# Fitting a minibinder to an acidic face of a Streptomyces protein

A surface crowded with carboxylates is awkward to bind, because covering a charge costs water that a new partner must replace. This site, on a nucleotidyltransferase domain-containing protein from Streptomyces, posed that problem: its largely helical face mixed glutamates and aspartates with a few aromatic and basic side chains. The structures and outcomes described here were all computed, with no measured affinities behind them.

Target sequence: MSADVAAAIDLLLTERSCEAVAAFVYGSVAAGRAGPTSDVDTFVLLARPLSDGAARELRTSFVDLQRRLGYVPDTDYPVELFTVEQVHTALTGAEVERAVKQSRSAEELGTELAESDEVEILRALLGVRLTVRHSPRLDELTALAGQVLTRHLGTASPQLHERARRVLGVRQPHSTPAGGTHNGHG

Starting minibinder, 89 residues: SEYADKIKEKLDKFSEKLKKEPGITERDIVLAKIFYFKELLRSDEIKSLFSLKEKKQVYRLLKKAFRSENPEEKFEEAWAVAEKILAKN

The predicted pose of the binder on its target:
């Protein structure tokens, strides 16, 4: 159950002495749509940067935890580790808006946004979440993310909006083949 | 190369402008510089000098720098790769 996942992550953070301001699960596990090859998308908000060594050790622990729970982790980024400052910097950088305006093809745009921390942060903050540790700081950053999406993507142009929506669904493109909940078959 | 020199000058000017902001740290400057460098790489003048594979390589290094304890050191690694690519022209 998702509650077991959240508790396991909380314990891991405690055992590793990670001073997380907040933490949550997002993506398919949080949405209750995990399949046999799913990872556990976890976001950890930090007050201060971890050393590169501590971050590497924590990532290794998250890989091991996900495997023990029966998931298939992303070994490059098994957990998203960001400080409050990093989240704020990424959200105010307007990278998605600029990439959409300046890219000349869908392939170029996809390449640029696949490596965008703004995209990952927007996806995490604005999606369905399973709370591990809550903080008012998380609420503040979530509000900022909503404003960023509304101001830069929702009102700029239909083309920008459509490109951003596709990128935000990149990990699990559940672009509504059953989006109409009317007349569904069980 | 001429392109690398021009970009370096823009990055240096950007950094100097940010140093005037009260309370700004060296870390803040480097993190902002990463996003500015990505913007420069998207410009019409520069973007054609990189293949998609080369651009992806530089962007991955910049992502690693953004997440690093010491982003300046990792930024310089990304710059070195970009400089080598620019020098081909």

The binder met the target through its second and third helices and nearby loops. All mutations were in the binder, and each mutant was compared with its parent, the best design up to that point.

## E39D

E39D was predicted to improve binding and was carried forward. In helix 2, both glutamate and aspartate lay against target Arg98 and formed a salt bridge with it. The shorter side chain may have held that pairing with less loss of freedom, but the contacts alone did not explain the gain.

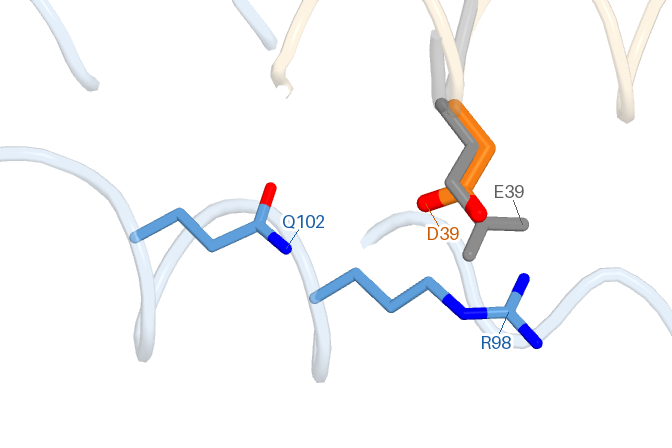
E39D near target Arg98 and Gln102, with the old side chain gray, the new one orange and target residues blue. The close-ups each come from a single predicted structure, whose polar contacts are dashed; the text follows the consensus of the predictions, so the two can differ.

## Y59R

Y59R was expected to hurt badly. The helix 3 tyrosine had rested on target Glu112 and Glu115, hydrogen-bonding to Glu112. Arginine gained a salt bridge to target Glu108 but gave up that hydrogen bond and the Glu115 contact, while binder Lys47 and Leu52 also lost interactions. Complementary charge apparently could not replace the ring's broad surface.

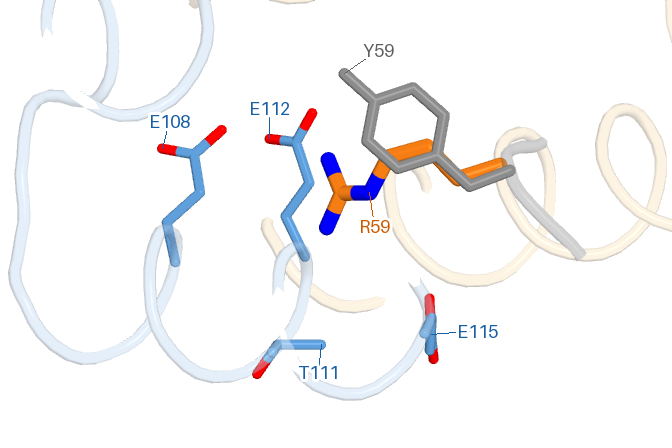
Y59R with target Glu108, Thr111, Glu112 and Glu115.

## L31H

With L31H, predicted binding improved, and this mutant became the parent. The helix 2 leucine had only grazed target Glu85, Gln86 and Thr89. Histidine hydrogen-bonded to Glu85 and settled against Gln86, suggesting that a polar ring suited this polar patch better than a hydrocarbon.

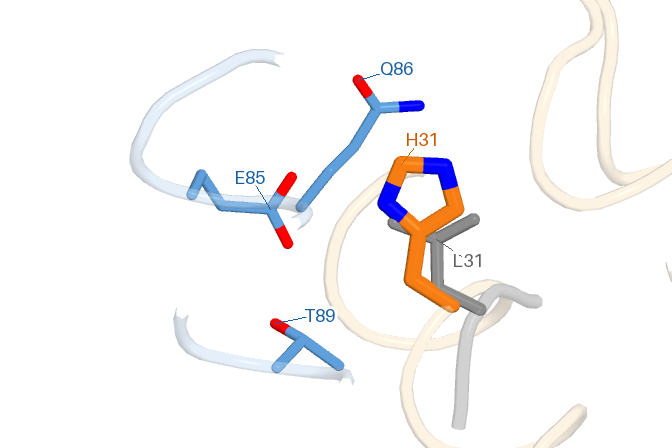
L31H beside target Glu85, Gln86 and Thr89.

## R67M

R67M was predicted to impair binding severely. At the end of helix 3, arginine had lain against target Tyr77 and Phe82 while forming salt bridges with Glu80 and Asp117. The mutant could not be placed reliably on the target, probably because methionine offered nonpolar bulk without a charge for those acids.

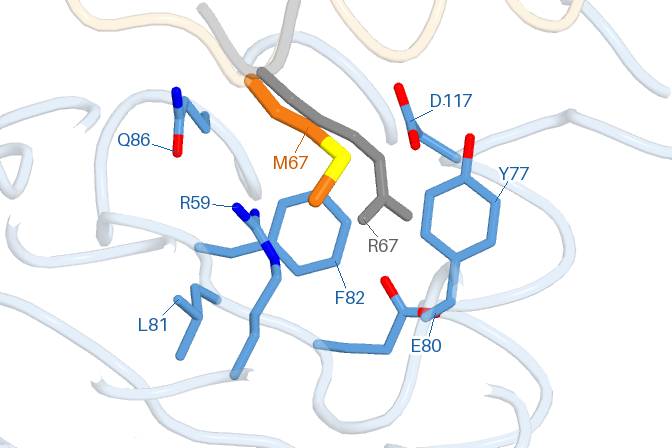
R67M amid target residues including Tyr77, Glu80, Phe82 and Asp117.

## K63R

K63R left predicted binding essentially unchanged and was not kept. The helix 3 lysine had touched target Tyr77 and Asp117; arginine left Tyr77 and made salt bridges with Glu115 and Asp117. Either long, basic side chain seemed acceptable.

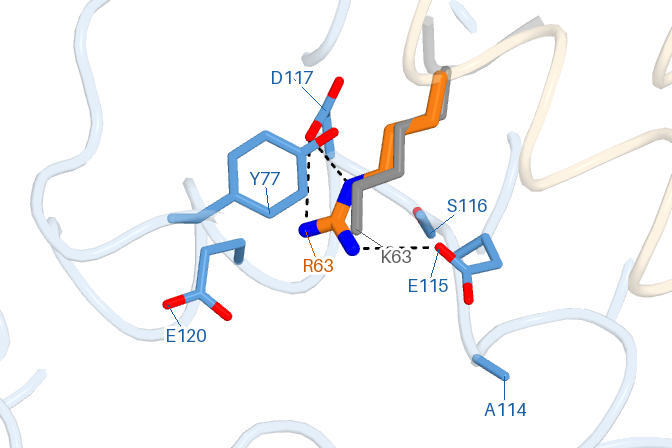
K63R near target Tyr77, Glu115 and Asp117.

## K38Y

K38Y was expected to hurt considerably. In the parent, this helix 2 lysine hydrogen-bonded to target Ser116 and paired with Glu118. Tyrosine left the binding mode uncertain, so the cause could have been the missing charge, the rigid ring or both.

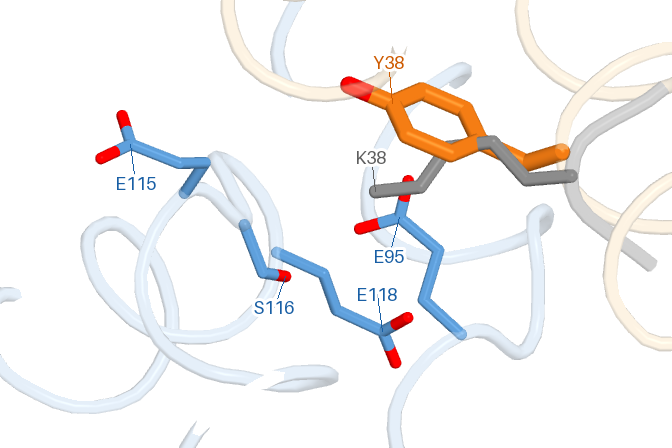
K38Y with target Glu95, Glu115, Ser116 and Glu118.

## R67K + E69Y

Together, R67K + E69Y were predicted to impair binding. Lysine retained the contacts with target Tyr77, Phe82 and Glu80, but exchanged Asp117 for Glu120. In the following binder loop, tyrosine spread along target Pro49 through Asp52, losing the hydrogen bonds that Glu69 had made with Asp52. Neither mutation could be blamed individually.

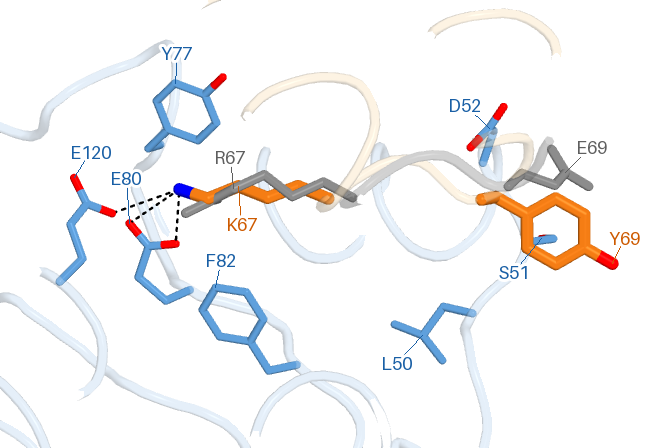
R67K + E69Y with target residues including Asp52, Tyr77, Glu80, Phe82 and Glu120.

## Y59D + K63H

A large loss of binding was predicted for Y59D + K63H. Aspartate replaced the tyrosine's hydrogen bond to target Glu112 with a close approach of like charges. Histidine hydrogen-bonded to target Asp117 but left Tyr77, and binder Glu69 lost its hydrogen bonds to target Asp52. Repulsion was a plausible cause, although the two mutations were not separated.

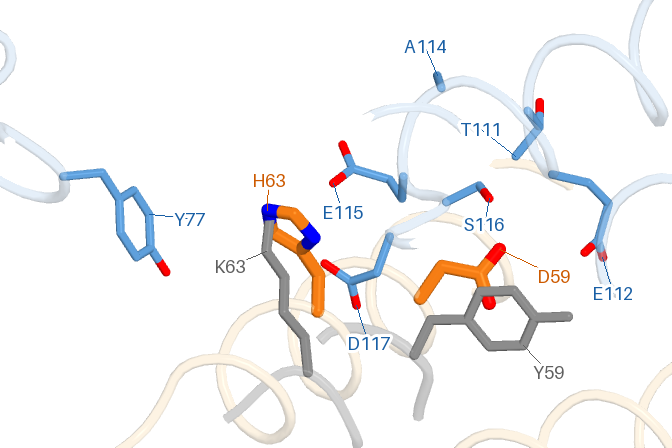
Y59D + K63H near target Tyr77, Glu112, Glu115 and Asp117.

## R67Y

R67Y was expected to do serious harm to binding, and no dependable arrangement of the complex emerged. A ring might in principle have suited target Tyr77 and Phe82, but a neutral phenol could not reproduce arginine's salt bridges to Glu80 and Asp117.

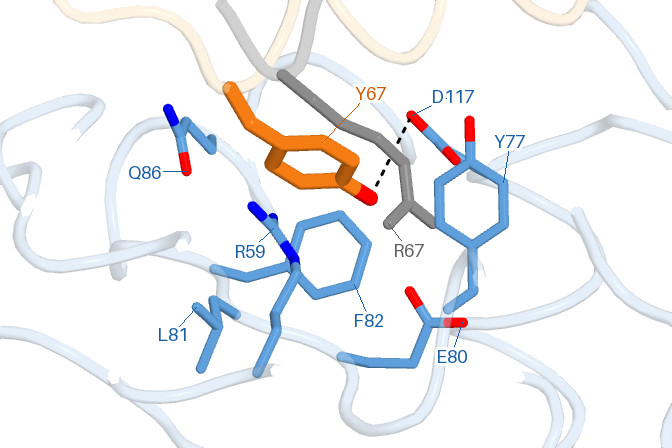
R67Y among target Tyr77, Glu80, Phe82, Asp117 and their neighbors.

## R67W

For R67W, too, binding was predicted to be greatly impaired, with the binder's position unresolved. Tryptophan offered more aromatic surface than tyrosine, yet presumably still left target Glu80 and Asp117 without a countercharge.

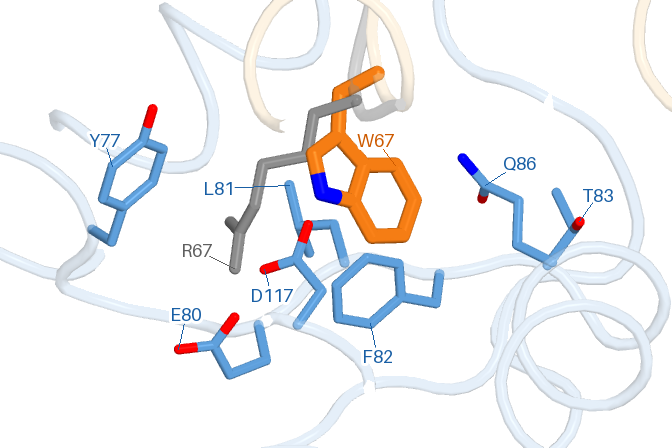
R67W laid onto the parent's pose, near target Tyr77, Glu80, Phe82 and Asp117.

## R67E

The charge reversal R67E was expected to hurt greatly and gave no trustworthy docking geometry. In the parent's arrangement, glutamate would have faced target Glu80 and Asp117. Among the replacements at this position, only lysine had preserved a defined complex, pointing to a need for positive charge.

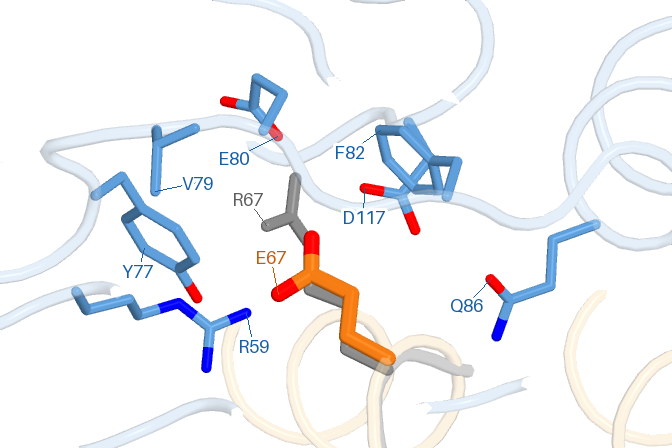
R67E with target residues including Tyr77, Glu80, Phe82 and Asp117.

## D39E + Y59F

D39E + Y59F was expected neither to help nor to hurt, and the parent stayed. The restored glutamate kept the salt bridge to target Arg98. Phenylalanine lost the hydrogen bond to target Glu112 but still covered Glu112 and Glu115. The ring therefore seemed more important than its hydroxyl, though the paired mutations could have offset each other.

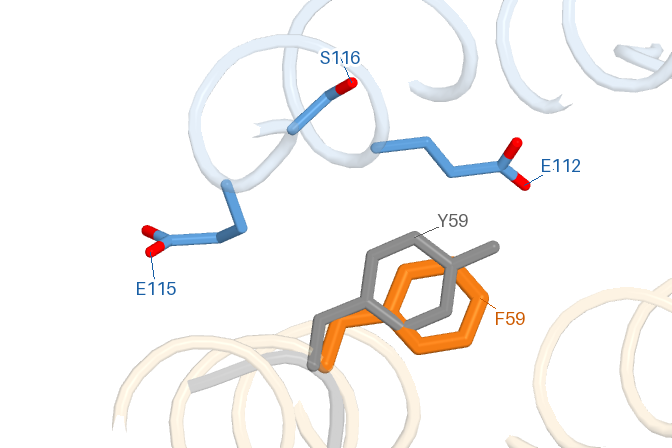
Y59F beside target Glu112, Glu115 and Ser116.

## E26K + D28E

E26K + D28E was expected to help, and both helix 2 mutations were carried forward. Position 26 made no persistent target contact before or after, and Glu28, like the aspartate, leaned on target Glu85 despite their shared charge. Binder His31 gained contact with target Thr89. That closer fit, or a more positive binder facing an acidic surface, may have contributed, but neither mutation was tested alone.

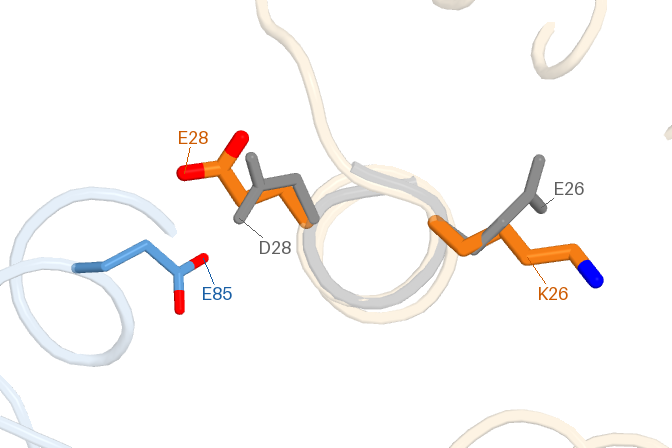
E26K + D28E, shown with target Glu85.

## E69R

Predicted binding hardly moved with E69R, which was set aside. The loop glutamate had hydrogen-bonded to target Asp52 while sitting near its negative charge. Arginine stayed against target Ser51 and instead hydrogen-bonded to the backbone of Pro49 and Leu50, apparently an even trade.

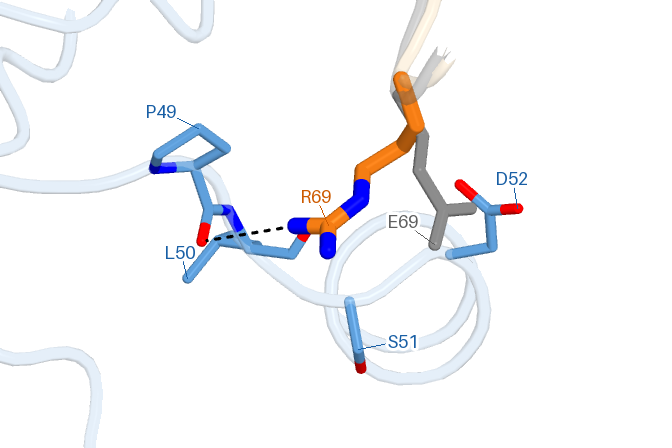
E69R alongside target Pro49, Leu50, Ser51 and Asp52.

## A32S + K63Y

A32S + K63Y was predicted to impair binding. In helix 2, serine merely brushed target Thr89, as alanine had. Tyrosine lay along target Glu115, Ser116 and Asp117, away from Tyr77, while binder Lys38 lost its hydrogen bond to Ser116 and paired with target Glu95. Removing a positive charge at 63 may have been costly, but the serine's share remained unknown.

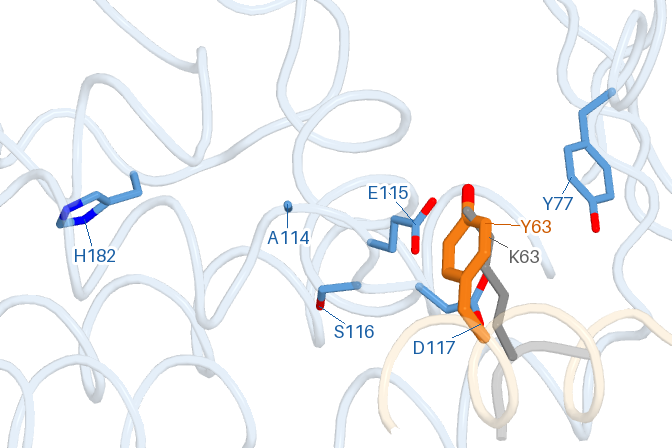
K63Y near target Tyr77, Glu115, Ser116 and Asp117.

## E69D

E69D was predicted to make no appreciable difference and was not adopted. Aspartate preserved the contacts with target Ser51 and Asp52, including the hydrogen bonds. These involved backbone atoms, which may explain the tolerance for a shorter side chain.

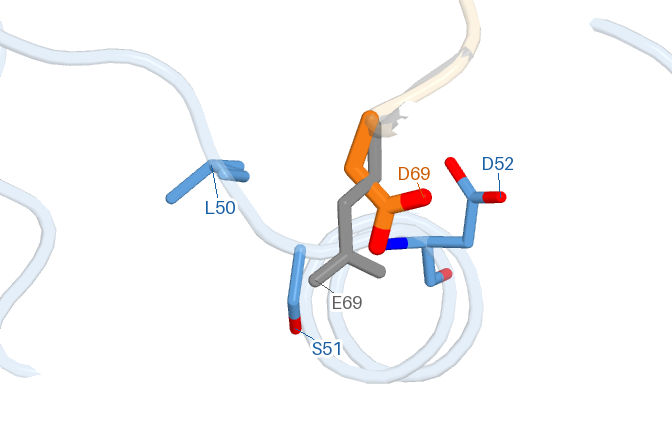
E69D with target Leu50, Ser51 and Asp52.

## The final design and what the target wants

The best design combined E26K + D28E + L31H + E39D. It was predicted to bind far better than the starting design, with a confidently modelled interface.

Final sequence: SEYADKIKEKLDKFSEKLKKEPGITKREIVHAKIFYFKDLLRSDEIKSLFSLKEKKQVYRLLKKAFRSENPEEKFEEAWAVAEKILAKN

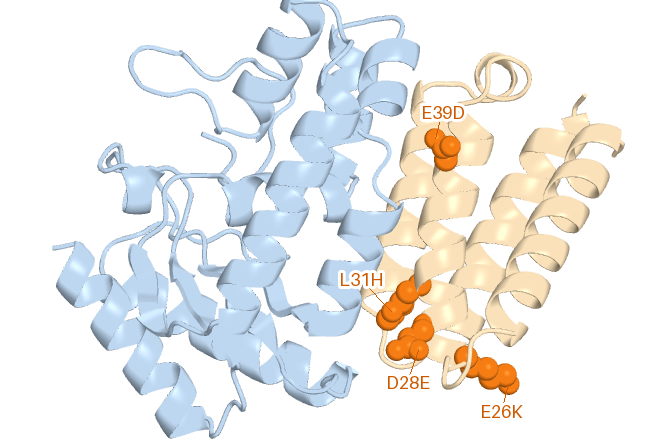
The final complex, with the target pale blue, the binder pale orange and side chains that differ from the start as orange spheres.

The predictions favored positive charge at particular binder positions: arginine at 67, against target Tyr77 and Phe82 and paired with Glu80 and Asp117; lysine at 38, by target Ser116 and Glu118; and lysine or arginine at 63. They also favored an aromatic ring at 59 over target Glu112 and Glu115, histidine at 31 for target Glu85, and an acid at 39 for target Arg98, with aspartate ahead in the direct comparison. Lys26 and Glu28 were favored as a pair, while position 69 accepted either charge. Binder Phe35 and Phe66 supplied nonpolar contact around target Ala90, and Arg42 and Lys55 added salt bridges, though none of these was varied.

The changes to avoid, by these predictions, were neutral or acidic side chains at 67, tyrosine at 38 and a charged replacement for the ring at 59. Even on so acidic a face, an added salt bridge did not guarantee better predicted binding.